Fitting a nanobody to a bacterial alpha/beta fold hydrolase

The target is a bacterial alpha/beta fold hydrolase, or possibly one domain of it. The site spans helices and neighbouring loops, with hydrophobic side chains lying among polar and charged ones.

Target sequence: MSYAHINGIRLHYETEGHGPPLLFVAGLGQPAVAWDPALVQQMATQYQVITYDNRGTGLSDKPDEPYTIALFASDAVGLLDTLNIPRAHVFGVSMGGMIAQELGINAASRVASLTLGCTTPGGRNAVQAPPESLKMLEGRAGMTPEAAARDGWKLSFSDDFIRTHQAELEGHMRRGLTQVTPRFAYERHFQATLTLRVFKQLKEITAPTLVITGKDDILIPAANSEILAREIPGAELTLLDNAGHGFFISARERFVPVFQEFLTRHPL

Starting nanobody: EVQLVESGGGLVQAGGSLRLSCVASGITDDYNAMAWYRQPPGNERDWVATIIVKMTFYADSVKGRFTVSRDNAKNTLYLQMNSLEPEDTATYYCWDYRTDIWGQGTLVTVSS

Predicted starting complex, target first:
Amino acid sequence: MSYAHINGIRLHYETEGHGPPLLFVAGLGQPAVAWDPALVQQMATQYQVITYDNRGTGLSDKPDEPYTIALFASDAVGLLDTLNIPRAHVFGVSMGGMIAQELGINAASRVASLTLGCTTPGGRNAVQAPPESLKMLEGRAGMTPEAAARDGWKLSFSDDFIRTHQAELEGHMRRGLTQVTPRFAYERHFQATLTLRVFKQLKEITAPTLVITGKDDILIPAANSEILAREIPGAELTLLDNAGHGFFISARERFVPVFQEFLTRHPL
Amino acid sequence: EVQLVESGGGLVQAGGSLRLSCVASGITDDYNAMAWYRQPPGNERDWVATIIVKMTFYADSVKGRFTVSRDNAKNTLYLQMNSLEPEDTATYYCWDYRTDIWGQGTLVTVSS
Repeated sequence: MSYAHINGIRLHYETEGHGPPLLFVAGLGQPAVAWDPALVQQMATQYQVITYDNRGTGLSDKPDEPYTIALFASDAVGLLDTLNIPRAHVFGVSMGGMIAQELGINAASRVASLTLGCTTPGGRNAVQAPPESLKMLEGRAGMTPEAAARDGWKLSFSDDFIRTHQAELEGHMRRGLTQVTPRFAYERHFQATLTLRVFKQLKEITAPTLVITGKDDILIPAANSEILAREIPGAELTLLDNAGHGFFISARERFVPVFQEFLTRHPL
Repeated sequence: EVQLVESGGGLVQAGGSLRLSCVASGITDDYNAMAWYRQPPGNERDWVATIIVKMTFYADSVKGRFTVSRDNAKNTLYLQMNSLEPEDTATYYCWDYRTDIWGQGTLVTVSS
């Protein structure tokens, strides 16, 4: 177990593999233990994969104070400082993709490349979730953590994938349930996502950028990835058929080759 | 052009209640987040509560005492404040996520 003191708190992190550093940035309320081990292992064959618990999650401290995307990005920089890593490849999903955008703009010297998964620029330029998706989120109030996790699968995965991959999804769920995010910290994560204000600065990103998502994403519609790819100079766009918000789990076999090929073209 | 106008502030004794209103022009979308913030005298603006659709989120300092709600037919955001404490004294601001526009604020003073 590894810890770093960053911005007045203790952050938990893990590393796997050897090679160029590759930082994984998790989404809203998700501890690092929730990352798909198969994905981490596949990338660790060529990269030093760094996973960590964002403040408020996992084994990291959970201060009862306001969070912002900029604060999360500062934590990531502090982690790179602690590890003596001057530049890293950065992969962020969902809220982690918002953090990655912030890093690409305001910590550009630390970013060797950006991979922005199932994410959004936020604000007035974003495409909002469909009403049906928001109603699914409302319906989860009062559930146990396990029941809420199972109910949440339909927000990330197709019915077909859920039906045919029950054991795999339960494995991911059980790992996440070992480190449940407290309600107050979840709420601070949610509010933090509303703080992202980078749209006009996306054109300033000079790092090589891959924007990738599932076409069927009902939480952060794929149109957001089209916007990001258009606004970030030279960005590459991949839209995965028959995949949603959980593309890095459900479409890992199609995601990993695209991701590895992109990183290979942009060595540190 | 979007405008937000807060009202309902005033002087109240500790333990009392107030209801704040924020009337929004040109905003009718339930699926956009709206929030209340407050700025205590001599301090920075702090987040209080957020609503999107029927999902509500609260700062710990107000949870259980304050309730945010929304009437889309009237294009109005509300903050019901109960069990007020002197520490709740602040200018309260309405905020619209999509436009990033703030109201001009309404002052709440809670006397001890």

All structures and binding effects here come from computation rather than experiment. Numbering runs sequentially along each chain, not by an antibody scheme, so every residue numbered above 112 is the target's.

Initially, the nanobody's CDR1 meets target Gln128, Pro131, Leu134 and Leu194. CDR2 covers Leu134, Leu137, Glu138, Glu187 and Phe190, CDR3 reaches Gly123, Arg124, Leu194 and Arg197, and framework residues hydrogen bond to Gln191. Each candidate is made from the current lead, the best design so far, and compared with it.

Problem: What do F57L in CDR2 and R98D in CDR3 do to the starting design?

Solution: They are predicted to weaken binding greatly and are dropped. Binder Phe57 rests against target Glu187 and Phe190, while Arg98 hydrogen bonds to Gln128 and pairs backbones with Arg124. The candidate cannot be placed reliably, so its contacts are unknown, and neither mutation can be blamed alone.

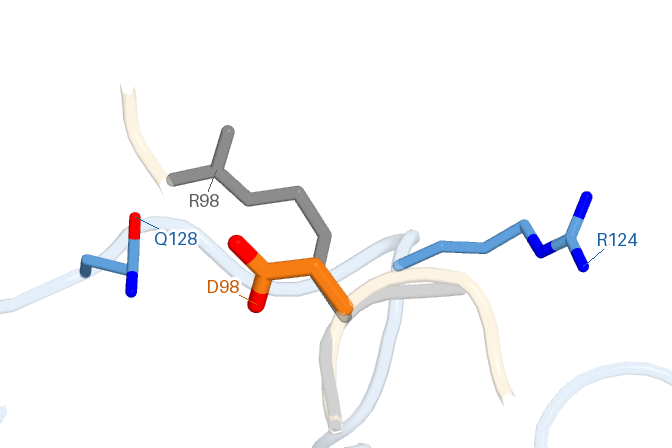
R98D laid onto the earlier pose, with the old side chain gray, the new one orange, and target Arg124 and Gln128 blue. In every panel, a dashed line is a polar contact in that particular model; the discussion ignores those that don't recur across predictions.

Problem: What about F57I and R98N at the same positions?

Solution: This candidate is expected to be a much stronger binder and becomes the current lead. Ile57 still touches target Glu187 and Phe190. Asn98 stays against Arg124 without the old hydrogen bonds. Elsewhere, binder Asp46 gains a salt bridge to Arg188 and Met55 reaches Phe190. Removing a positive charge beside Arg124 may help, though the mutations are not tested separately.

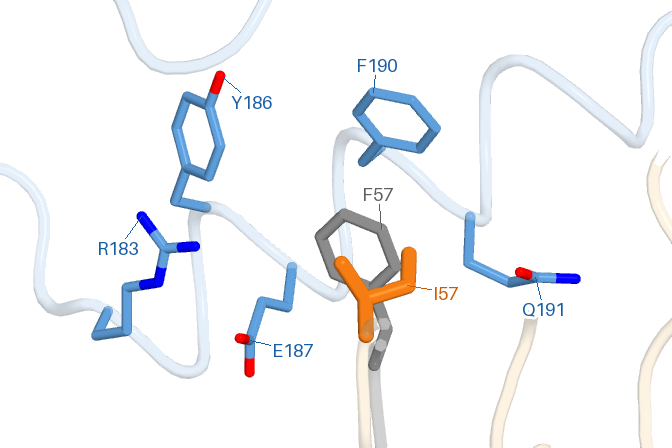
F57I near target Glu187, Phe190 and Gln191.

Problem: How do A33V and M34R in CDR1 fare?

Solution: The pair is predicted to be deleterious, so the lead stands. Ala33 only grazes target Leu194, whereas the larger valine sits against it. Neither Met34 nor Arg34 holds a target contact. The binder gains contacts with Lys135 and Glu138, but its Tyr37 loses a hydrogen bond to Gln191, Asp46 its salt bridge, and Met55 its contact with Glu138. These losses may outweigh the gains.

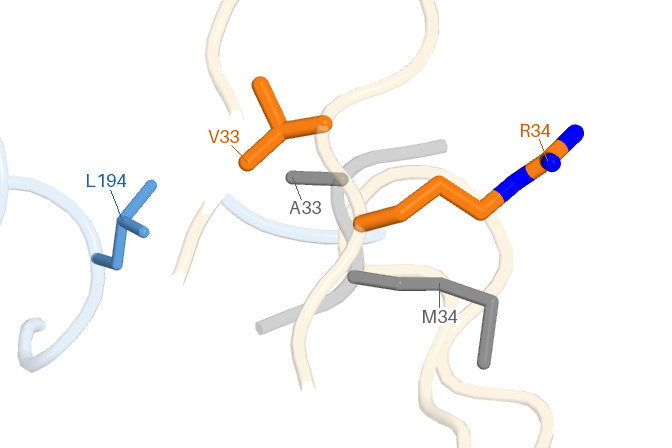
A33V and M34R with target Leu194.

Problem: Suppose A33V is paired with V53L in CDR2. What follows?

Solution: A weaker binder is expected, and neither mutation is kept. Val33 again meets target Leu194, and Leu53 reaches Leu134 and Glu138, where valine merely brushed Leu134. Yet binder Tyr37 and Asp46 again lose their polar links, suggesting that the added bulk comes at a cost elsewhere.

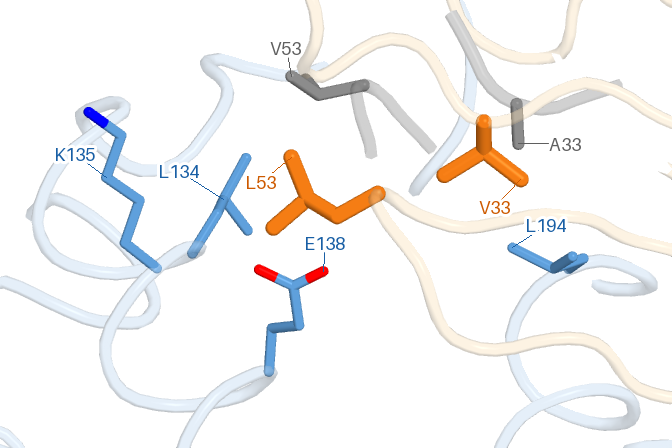
V53L and A33V with target Leu134, Lys135, Glu138 and Leu194.

Problem: What is the effect of N32S in CDR1 with I57M in CDR2?

Solution: Together they are predicted to weaken binding and are set aside. Ser32 gives up a marginal contact with target Gln128, while Met57 keeps isoleucine's partners, Glu187 and Phe190. The links from binder Tyr37 and Asp46 disappear here too. Flexible methionine may fit less snugly than branched isoleucine, but its share is uncertain.

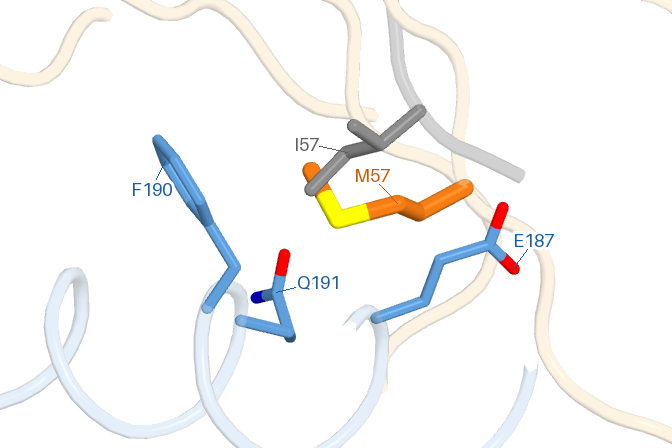
I57M beside target Glu187, Phe190 and Gln191.

Problem: How does I57M behave alongside Y97W in CDR3?

Solution: The combination is predicted to be strongly deleterious, leaving the lead unchanged. Tyr97 lies against target Gly123, Leu194 and Arg197 and hydrogen bonds to the Gly123 backbone. Trp97 leaves Gly123, touching Gln128 and bonding to the Leu194 backbone instead, while Met57 loses Glu187. The larger ring plausibly suits this loop less well than tyrosine does.

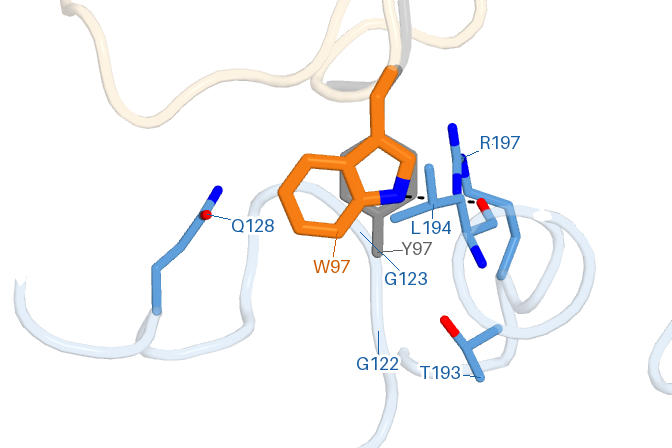
Y97W among target Gly123, Gln128, Leu194 and Arg197.

Problem: What happens when CDR3 takes Y97D and N98G?

Solution: This is expected to be a far weaker binder and is discarded. No trustworthy pose emerges. Aspartate lacks the ring that lay against target Gly123 and Leu194, and glycine removes a side chain beside Arg124 and may loosen the loop. Either could contribute.

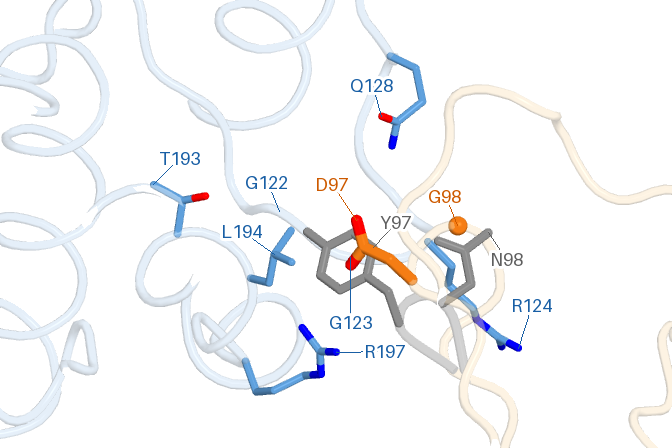
Y97D and N98G with target Gly123, Arg124, Leu194 and Arg197.

Problem: What does A33V do by itself?

Solution: It is predicted to weaken binding sharply and is not adopted. Valine firms up alanine's faint contact with target Leu194, but the nanobody shifts. Binder Tyr37 loses Gln191, Met55 loses Glu138, and Asp60 replaces Asp46 as the partner of Arg188. The lead's pose seems to have little room for valine's extra methyl groups.

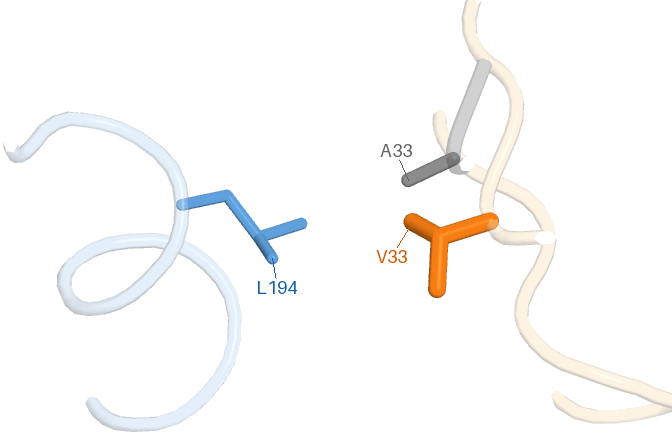
A33V next to target Leu194.

Problem: How does D29S in CDR1 affect binding?

Solution: It is predicted to be deleterious, so Asp29 stays. Neither side chain touches the target consistently, and local contacts do not explain the result. The effect may be indirect: the pose moves, and binder Tyr37 and Trp47 lose their hydrogen bonds to target Gln191.

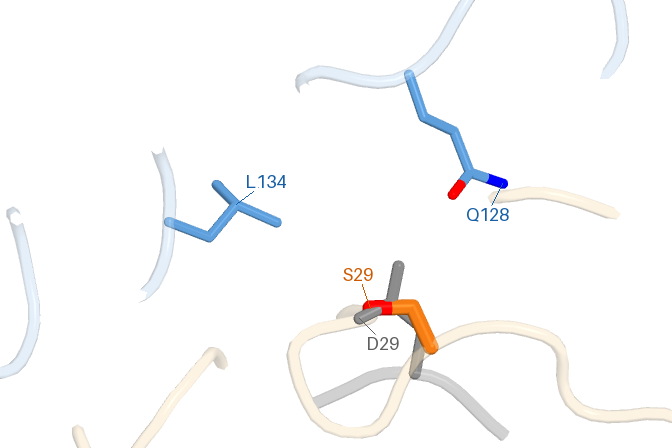
D29S with target Gln128 and Leu134, the old binder laid onto the new pose.

Problem: What comes of D30Q in CDR1 together with N98Q in CDR3?

Solution: The candidate is expected to be a weaker binder, and the lead holds. Position 30 has no lasting target contact either way. Where Asn98 leaned on target Arg124, the longer Gln98 touches Gln128 and pairs backbones with Arg124. The nanobody also moves and sheds the Tyr37 and Asp46 links, perhaps cancelling that gain.

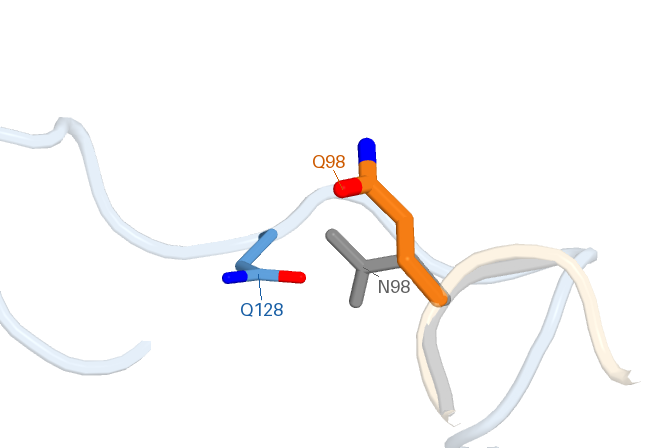
N98Q with target Gln128, the old binder laid onto the new pose.

Problem: What does the single CDR3 mutation Y97K do?

Solution: It is predicted to weaken binding severely, and tyrosine is retained. The candidate has no dependable placement. Lysine probably cannot reproduce tyrosine's fit against target Gly123 and Leu194, and it would bring positive charge near Arg197. With no accompanying mutation, the loss traces to position 97.

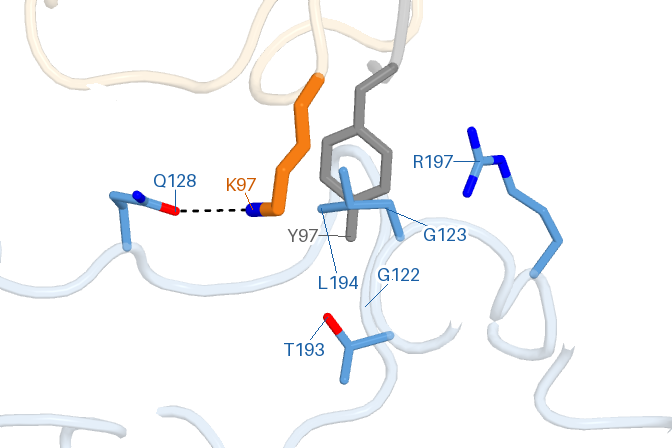
Y97K with target Gly123, Leu194 and Arg197.

Problem: How do I52F and V53L in CDR2 perform?

Solution: They are predicted to strengthen binding, and this candidate becomes the current lead. Ile52 touched target Phe190, whereas Phe52 spans Leu134, Leu137 and Phe190. Leu53 trades a glancing contact with Leu134 for Leu137 and Glu138. The pose shifts, bringing binder Ala33 against Leu194. Wider hydrophobic coverage apparently outweighs losing the polar links of binder Tyr37, Asp46 and Trp47, so their loss alone cannot explain the earlier setbacks.

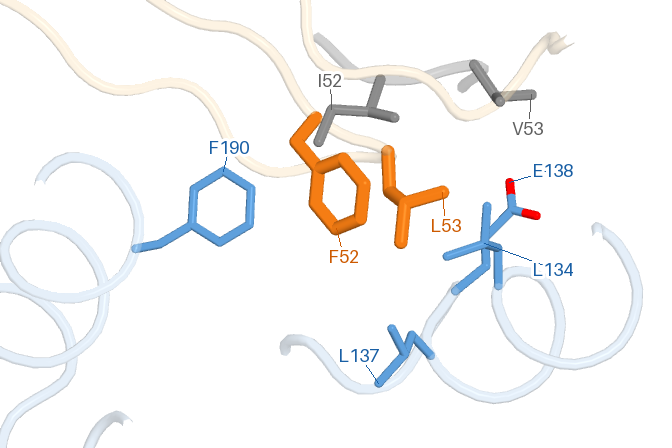
I52F and V53L with target Leu134, Leu137, Glu138 and Phe190.

Problem: What results from L53A in CDR2 and Y97F in CDR3?

Solution: The pair is predicted to be deleterious and is not carried forward. Ala53 keeps target Glu138 but no longer reaches Leu137. Phe97, lacking the hydroxyl, keeps Leu194 but loses Gly122 and Gly123, including the hydrogen bond. Binder Asn98 also loses a backbone bond to Arg124. Both mutations remove contacts, so both may matter.

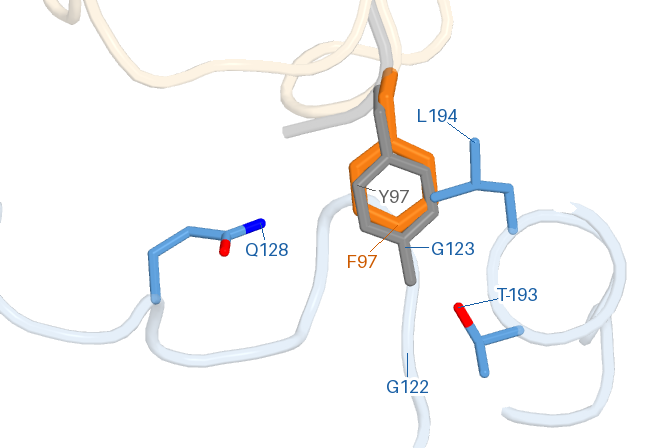
Y97F near target Gly122, Gly123 and Leu194.

Problem: What does A33V do in the current lead?

Solution: Here it is predicted to be beneficial, and it joins the lead. Ala33 touches target Leu194, while Val33 reaches Phe190 as well, although binder Tyr31 lets go of Lys135 and Met55 of Glu187. The same mutation was predicted to be very harmful before Phe52 and Leu53 arrived. Their altered pose probably leaves a space that valine can fill.

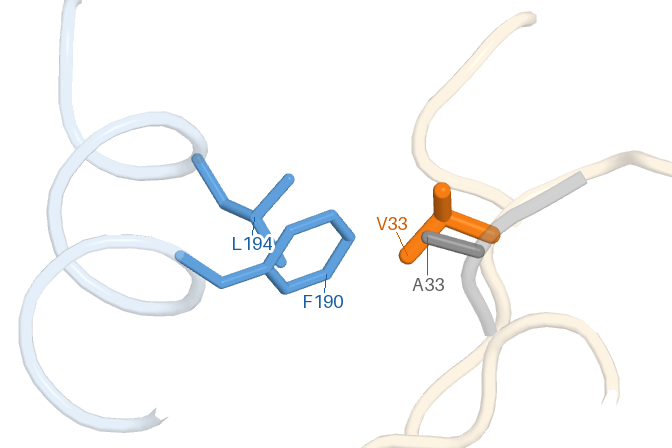
A33V with target Phe190 and Leu194.

Problem: How does the lead respond to M55F and I57F in CDR2?

Solution: A much weaker binder is expected, and both mutations are rejected. Phe55 adds target Leu137 and Glu138 to methionine's contact with Phe190, and Phe57 keeps Glu187 and Phe190. However, binder Phe52 and Leu53 lose Leu137, and Val33 loses Phe190. The new rings seem to crowd out their neighbours.

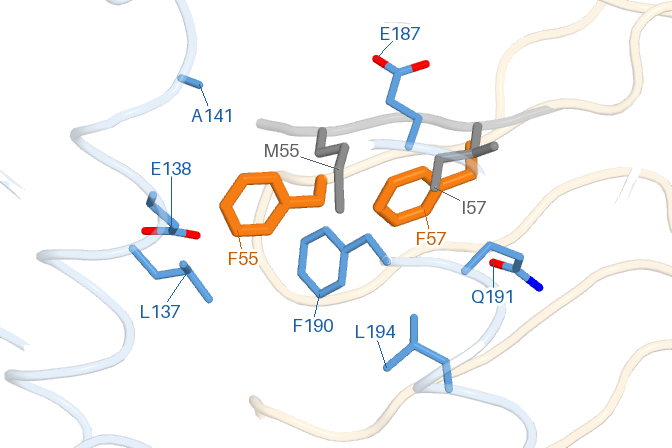
I57F and M55F with target Leu137, Glu138, Glu187 and Phe190.

The best design overall carries A33V, I52F, V53L, F57I and R98N. Its interface is modelled with confidence, and it is expected to be a much stronger binder than the starting nanobody.

Final nanobody: EVQLVESGGGLVQAGGSLRLSCVASGITDDYNVMAWYRQPPGNERDWVATIFLKMTIYADSVKGRFTVSRDNAKNTLYLQMNSLEPEDTATYYCWDYNTDIWGQGTLVTVSS

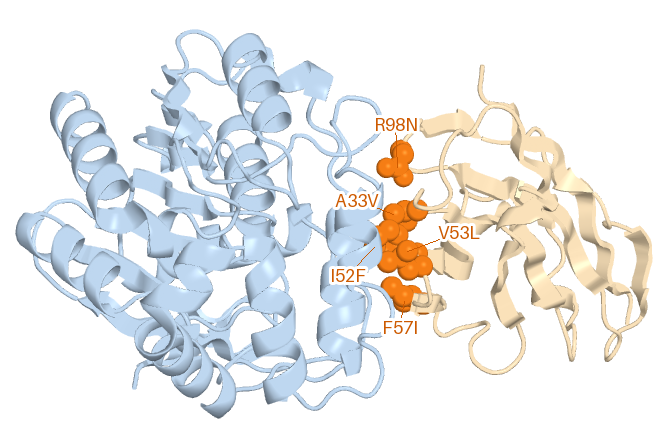
The final complex, with the target pale blue, the binder pale orange, and side chains that differ from the start as orange spheres.

The predictions favor a binder that covers target Leu137, Phe190 and Leu194 with well-fitted hydrophobic side chains: an aromatic ring at 52, leucine at 53, methionine at 55 and isoleucine at 57, although these choices are only tested in pairs. Valine at 33 is favored only once Phe52 and Leu53 are present. Position 97 prefers tyrosine, which both touches Leu194 and hydrogen bonds to the Gly123 backbone.

Around this core, the modelled interface is polar. Binder Thr50 bonds to target Gln191, Asp60 pairs with Arg188, and the Tyr31 backbone and small, neutral Asn98 bond to Gln128. The predictions argue against charge at 97, replacing Asp29 with serine, and adding rings at 55 and 57 together. Extra bulk appears to pay only where the pose has room for it.